# Sequence variants of a minibinder against HPr

The target was the bacterial phosphocarrier protein HPr.

Target sequence: MANKTVEITNETGLHTRPGNEFVSLAKTFSSQIEVENQDGKRVKGTSLLKLLSLGIKKGTKVTVYAEGEDAEQAVEQLANLLENLKD

Starting binder sequence: SLPERIEDEGEKVMIKFIQDVEADPEVLNERNVRRFERRVKRMIRRVFVNNPRAGRRIIRMLERKLNAVIKSKDVDDLVSALNDIVRFIFKELQ

Computed backbone of the complex, before any changes:
Amino acid sequence: MANKTVEITNETGLHTRPGNEFVSLAKTFSSQIEVENQDGKRVKGTSLLKLLSLGIKKGTKVTVYAEGEDAEQAVEQLANLLENLKD
Amino acid sequence: SLPERIEDEGEKVMIKFIQDVEADPEVLNERNVRRFERRVKRMIRRVFVNNPRAGRRIIRMLERKLNAVIKSKDVDDLVSALNDIVRFIFKELQ
Repeated sequence: MANKTVEITNETGLHTRPGNEFVSLAKTFSSQIEVENQDGKRVKGTSLLKLLSLGIKKGTKVTVYAEGEDAEQAVEQLANLLENLKD
Repeated sequence: SLPERIEDEGEKVMIKFIQDVEADPEVLNERNVRRFERRVKRMIRRVFVNNPRAGRRIIRMLERKLNAVIKSKDVDDLVSALNDIVRFIFKELQ
């Protein structure tokens, strides 16, 4: 199992379009992906609406978890996507 | 932009319904699903006002998926159906 925590810095946070990009990338890994907000709510990273329900906005600390053969790659790439969100 | 604001409102409506069903599974019934469906259809029509053929395709997909959800009464099917609808809307707007 691998994990990484990132802080969201863009003004609009993780809304529908970047959320869809995250889910699309998450589905390319064989690992099981989960995303947790700083309140401890944890959802599958491949469910767009569950991901959006986390209320991830500027300043939210988000942890990506992965378990599987490509877990370290998954965490690295998904965390990088979150670090580089644009408005 | 108006399409982005409609997408954001639609997202909130979908998340709220999923949360209501999670809190009380009896919410997932035909009456409530049809009311929710009408609201989502209205939003889809507004988003696709300049491409009504795409809007109609998405609406037919929504109807089929929600008919299946009414039969299964499974919140995971509801979530999957709505995830598919949102992703298809995104594809049609590219």

All structures and effects on binding were inferred from computational predictions, and none was measured.

## Trial 1: F90->L

F90->L was predicted to strengthen binding greatly. On binder helix 4, the phenylalanine had rested against target R17 and N20, whereas leucine lay against T16 and N20. Binder E11, I15 and V86 gained contact with target L49, although N83 lost it, suggesting that the smaller side chain let the helices settle better. This variant became the template, the best design so far and the basis for further swaps.

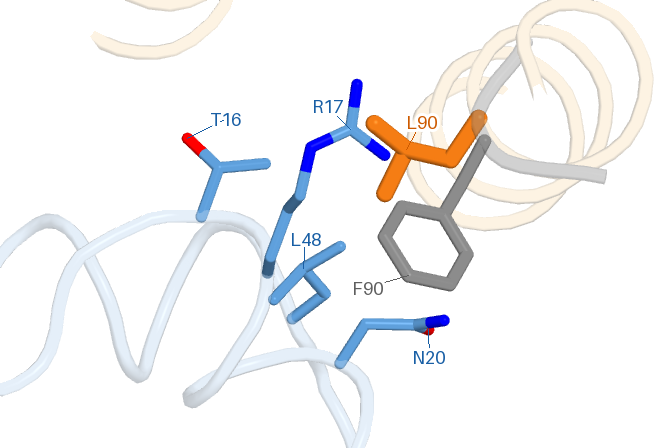
F90->L near target T16, R17, N20 and L48, with the old side chain gray, the new one orange and target residues blue. Throughout, dashed lines are the polar contacts of just the one model drawn; a bond that most other predictions lack is treated as absent in the text.

## Trial 2: V79->L and L82->F

After V79->L and L82->F, the binder was expected to hold on far more loosely than the template. On helix 4, V79 had grazed target S47 and K50, and L82 had grazed target L49. The variant could not be placed reliably, perhaps because one or both larger side chains lacked room.

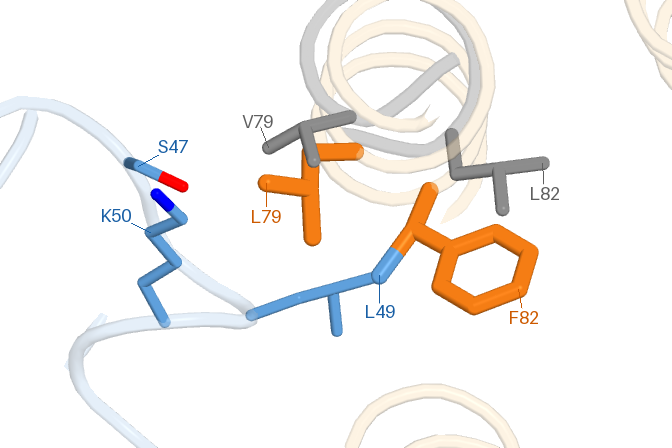
V79->L and L82->F near target S47, L49 and K50.

## Trial 3: E4->Y

The computed consequence of E4->Y was stronger binding. The helix 1 glutamate had formed a salt bridge with target R17, while tyrosine found no lasting partner. The benefit may have been indirect: binder D8 gained a hydrogen bond to target T16, and contact with target L49 passed from binder E11 to N83. The swap was carried forward.

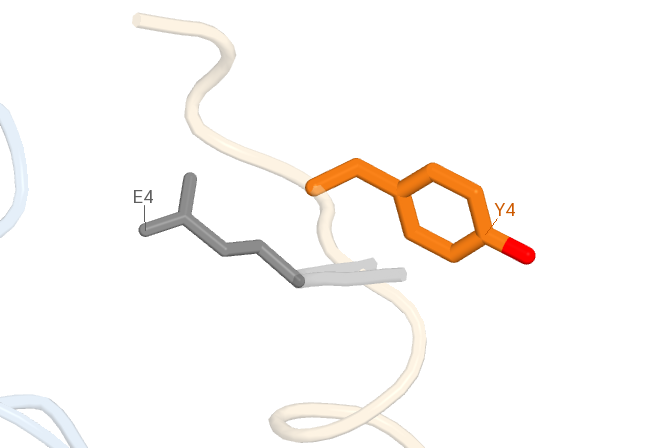
E4->Y, with the old binder overlaid on the new pose and no target residue close enough to draw.

## Trial 4: L82->Y

For predicted binding, L82->Y was highly detrimental. Leucine had only brushed target L49, yet tyrosine left no dependable model of the complex. As in trial 2, an aromatic ring may have been too bulky here.

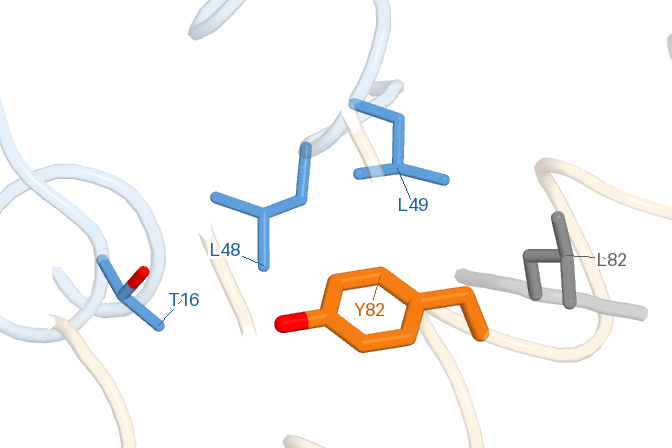
L82->Y near target T16, L48 and L49.

## Trial 5: P3->Y

Were the binder to take on P3->Y, the expected result would be essentially unchanged binding. Neither residue engaged the target steadily from this early position in helix 1. Binder D8 lost its hydrogen bond to target T16 at no evident cost, and the template kept proline.

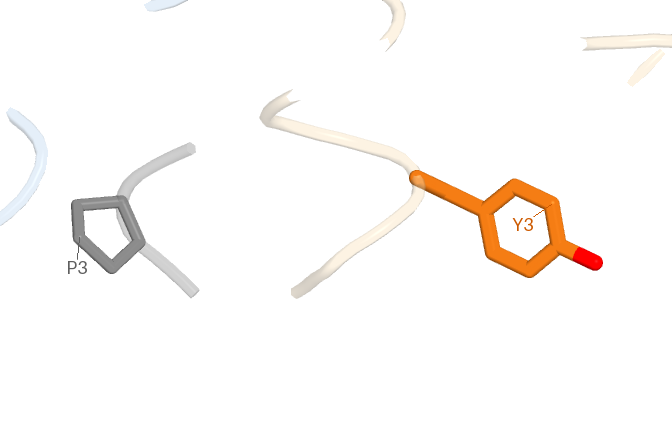
P3->Y, with the old binder overlaid on the new pose and no target residue within drawing range.

## Trial 6: E22->D and L82->D

E22->D with L82->D weakened modelled binding severely, and no credible pose emerged. Shortening E22 on helix 1 may have broken its salt bridge with target K50, while aspartate at binder position 82 would put a charge near the target's nonpolar L49. Either could have been responsible.

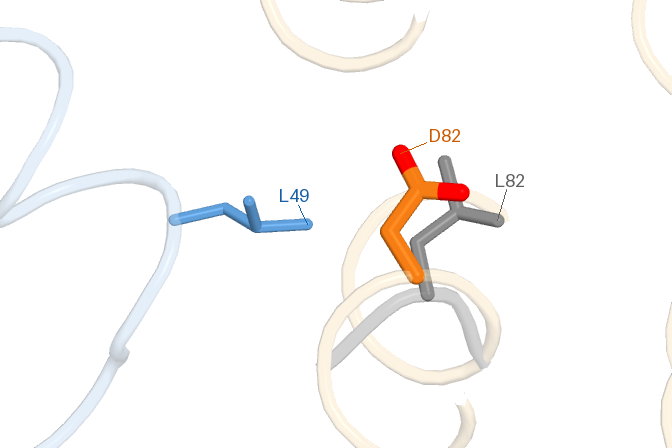
L82->D near target L49, with the variant overlaid on the earlier design's pose.

## Trial 7: I15->V and R87->E

After I15->V and R87->E, the binder was predicted to hold on about as tightly as the template. On helix 1, I15 had touched target L49, L52 and S53, but the shorter valine reached only S53. On helix 4, R87 had hydrogen-bonded to target N20 and S24 while sitting near the like charge of K27. Glutamate exchanged those bonds for a salt bridge with that lysine. Gains and losses may have cancelled, and neither swap was kept.

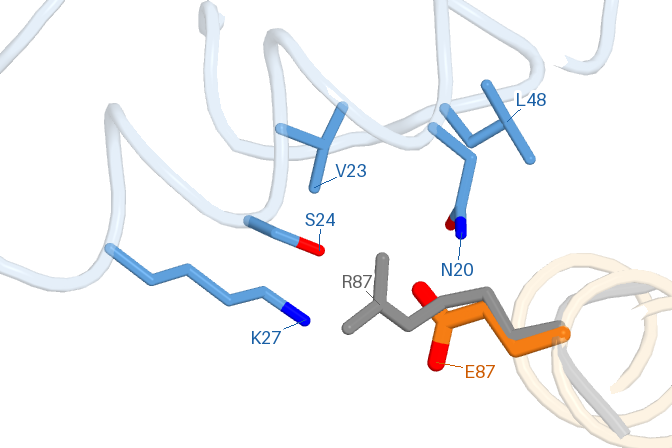
R87->E near target N20, S24 and K27.

## Trial 8: N83->Y

The expected consequence of N83->Y was much weaker binding. From helix 4, asparagine had hydrogen-bonded to target S47 and the backbone of L48 and L49. Tyrosine gave no trustworthy pose, probably because its ring could not fit a site suited to a short polar group.

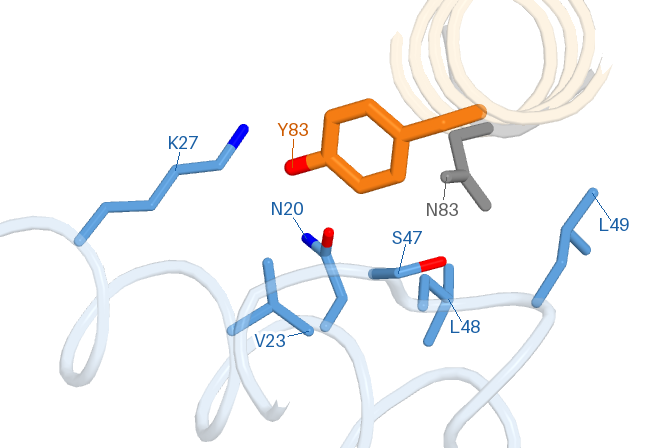
N83->Y near target S47, L48 and L49.

## Trial 9: R87->L

For computed binding, R87->L was very harmful. Leucine still lay against target N20 but could not reproduce arginine's hydrogen bonds to N20 and S24. Unlike glutamate in trial 7, it offered no salt bridge in return, so losing polar contacts without compensation elsewhere may have been the cost.

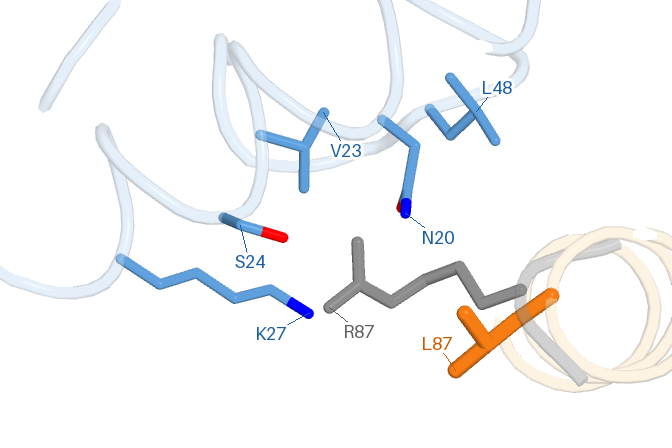
R87->L near target N20, V23, S24 and K27.

## Trial 10: I18->V and E22->Y

Adopting I18->V and E22->Y was predicted to bring a large loss of binding. On helix 1, I18 had leaned on target L49, and E22 had paired with target K50. The variant had no convincing bound arrangement, possibly reflecting reduced nonpolar contact, the missing charge, or both.

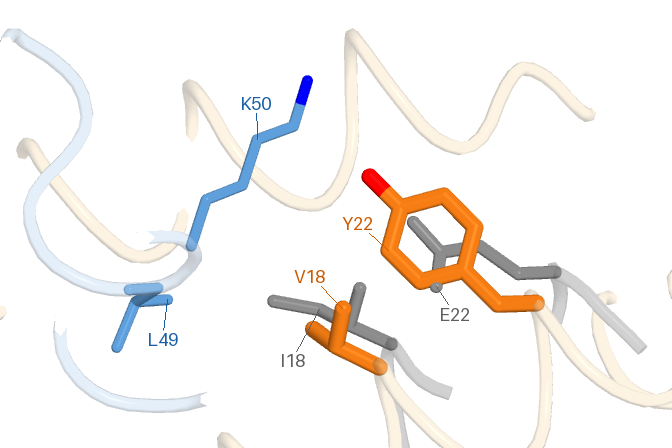
I18->V and E22->Y near target L49 and K50.

## Trial 11: V79->W and R87->H

V79->W with R87->H sharply weakened predicted binding and left the binder's placement uncertain. Tryptophan may have crowded target S47 and K50, which valine had only skimmed, and histidine may have fallen short of arginine's partners, target N20 and S24.

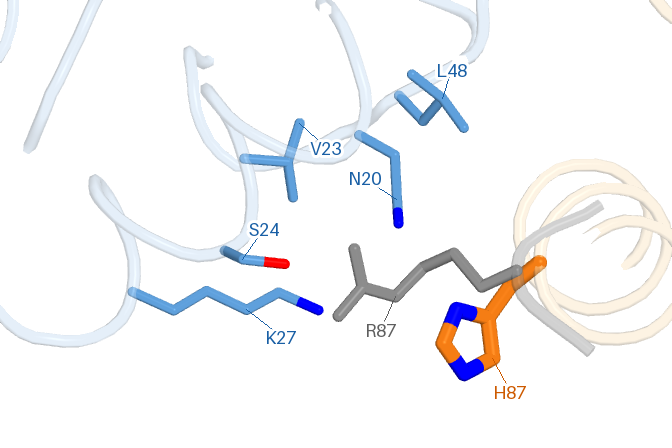
R87->H near target N20, S24 and K27.

## Trial 12: I15->F and Q19->N

After I15->F and Q19->N, the modelled hold on the target was far looser than the template's. I15 had nestled against target L49, L52 and S53, while its helix 1 neighbour Q19 scarcely reached target K41 and S53. Crowding by the rigid ring was plausible, but without a reliable pose or separate swaps the cause remained open.

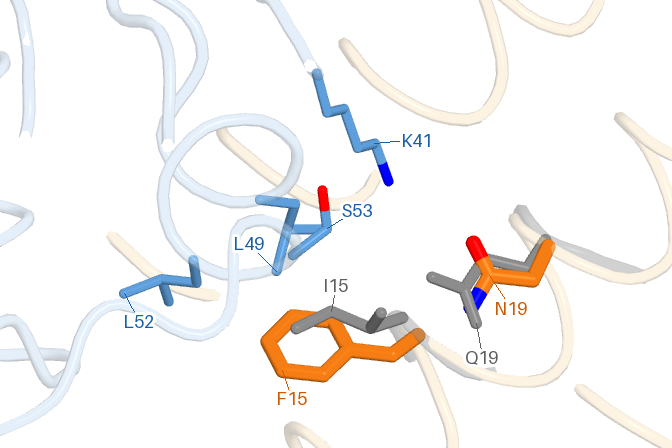
I15->F and Q19->N near target K41, L49, L52 and S53.

## Trial 13: N83->D and R87->I

The predicted consequence of N83->D with R87->I was stronger binding. Aspartate preserved the hydrogen bonds to target S47 and the backbone of L48 and L49. Isoleucine gave up arginine's hydrogen bonds and hardly met the target, but removed the positive charge near target K27. Binder E11 also regained contact with target L49.

A carboxylate generally suits the exposed backbone NH groups at the start of a helix, where target L48 and L49 lay. That might explain why losing arginine was tolerated here, unlike in trial 9, although neither swap was tested alone. Both entered the template.

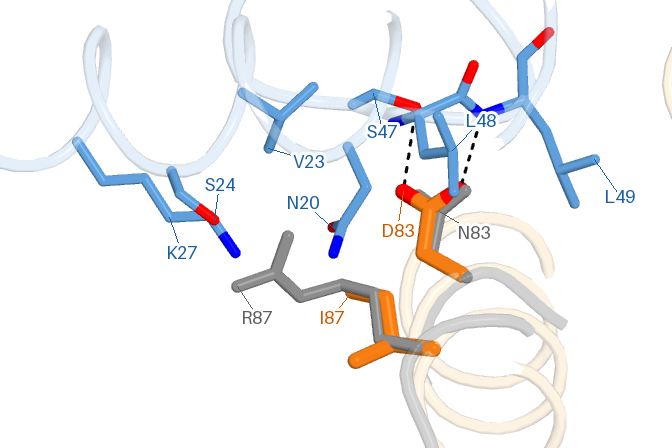
N83->D and R87->I near target N20, K27, S47, L48 and L49.

## Trial 14: E7->R and F88->A

For modelled binding, E7->R with F88->A was beneficial. On helix 1, the template's glutamate had only grazed target T16, whereas the longer arginine rested against it. Position 88 on helix 4 had no stable target contact before or after. The added packing may have helped, but an indirect effect of alanine was also possible. Both swaps were kept.

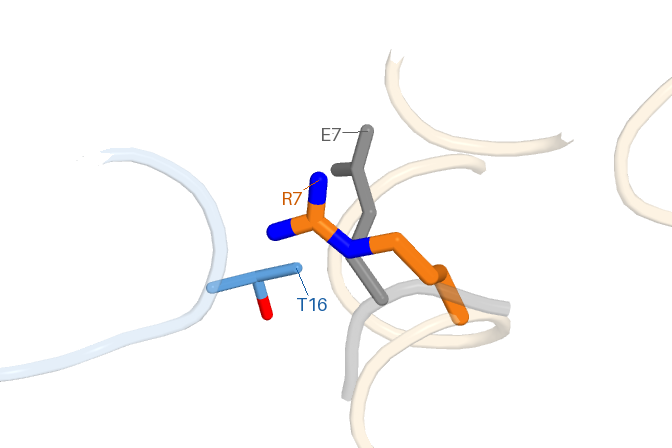
E7->R beside target T16.

## Trial 15: D83->E

Were the binder to take on D83->E, the computed result would be a loss of binding. Glutamate kept the same hydrogen-bond partners and added contact with target L49, while binder E11 lost its own contact there. The extra methylene may have nudged the binder out of its favored seating.

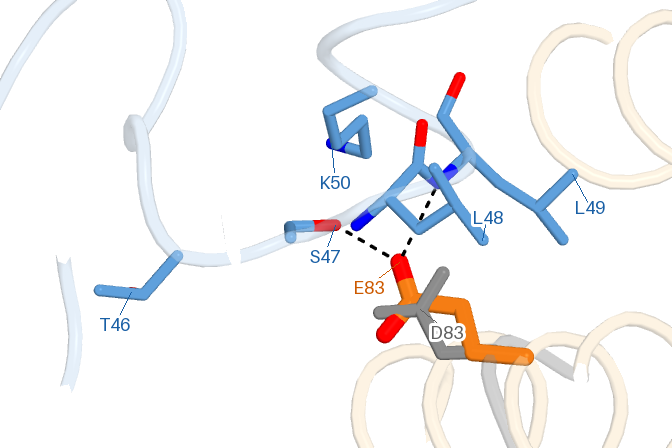
D83->E near target S47, L48 and L49.

## Trial 16: R7->L and E11->V

R7->L with E11->V left predicted binding about the same. Leucine lay against target T16 as arginine had. Valine, also on helix 1, retained target L49 but lost glutamate's contact with L52 and hydrogen bond to T16. Other contacts shifted both ways, and a restored bond from binder D8 to target T16 perhaps compensated. The template was unchanged.

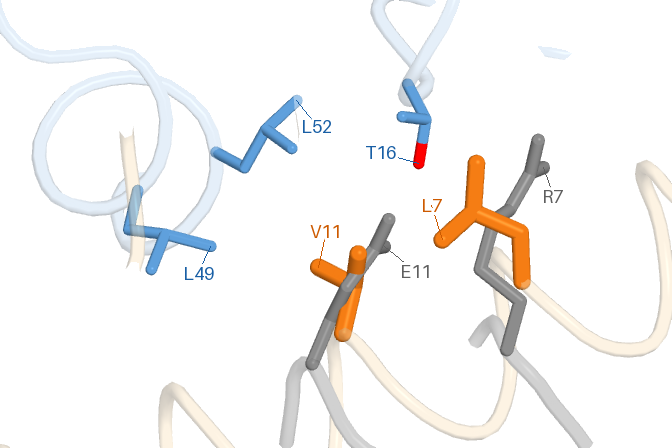
R7->L and E11->V near target T16, L49 and L52.

## Trial 17: D83->E and V86->M

After D83->E and V86->M, the binder was expected to grip far more loosely than the template. Glutamate again kept the hydrogen bonds. On helix 4, V86 had fitted against target L48 and L49, but methionine merely brushed T16 and L49. Binder E11 and M14 lost target L49, and binder R7 lost target T16. The drop exceeded that for D83->E alone, suggesting that methionine added damage in this pairing.

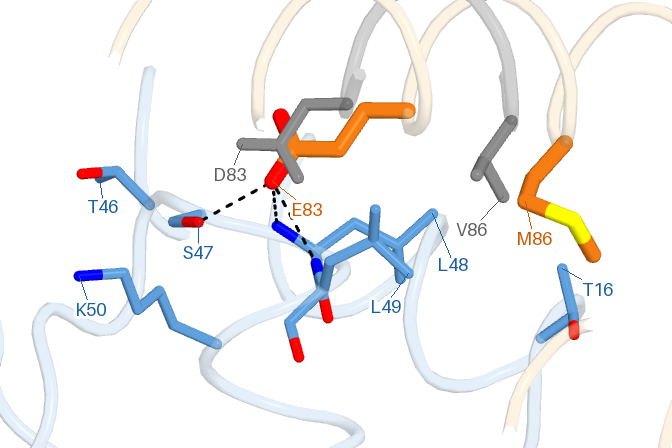
D83->E and V86->M near target T16, S47, L48 and L49.

## Trial 18: I15->L and I87->M

For predicted binding, I15->L with I87->M was strongly detrimental. Leucine kept target L49 and S53 but lost L52, while methionine gained packing against target V23 and L48. These contacts did not readily explain the drop, since valine had also lost target L52 in trial 7.

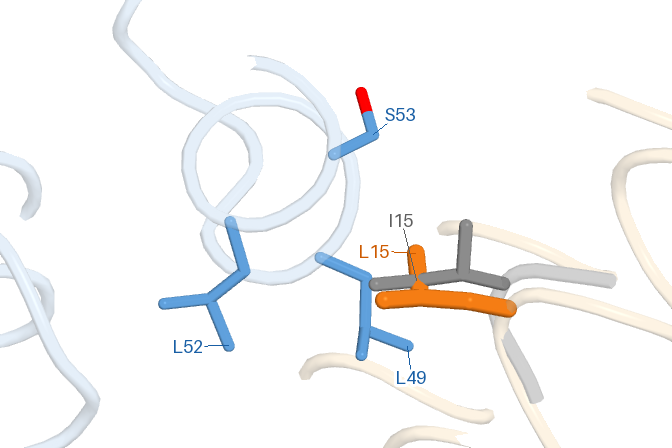
I15->L near target L49, L52 and S53.

## The design with E4->Y, E7->R, N83->D, R87->I, F88->A and F90->L

The template from trial 14 was the best overall. Its interface was modelled with confidence, and it was predicted to bind far better than the starting design.

Final binder sequence: SLPYRIRDEGEKVMIKFIQDVEADPEVLNERNVRRFERRVKRMIRRVFVNNPRAGRRIIRMLERKLNAVIKSKDVDDLVSALDDIVIAILKELQ

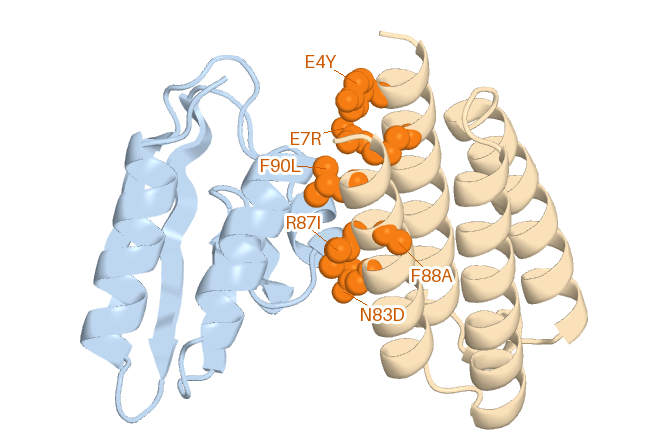
The final complex, with the target pale blue, the binder pale orange and side chains differing from the start as orange spheres.

## What HPr wants from a binder

The predictions favored nonpolar cover for target L48, L49 and L52, supplied by binder M14, I15, I18 and V86. Beside this patch, binder position 83 needed a short hydrogen-bond acceptor for target S47 and the adjoining backbone, with aspartate faring best in combination with I87. Leucine was preferred to phenylalanine at binder position 90, against target T16, R17 and N20. Binder E22 paired with target K50, while positions 7 and 11 met target T16 and tolerated a joint change to aliphatic residues.

The predictions disfavored tyrosine at binder positions 82 and 83, lengthening D83 to glutamate, and replacing R87 with leucine alone. Larger residues at 15, 79 or 86 and replacements of E22 also fared poorly, although each was tried only alongside another swap.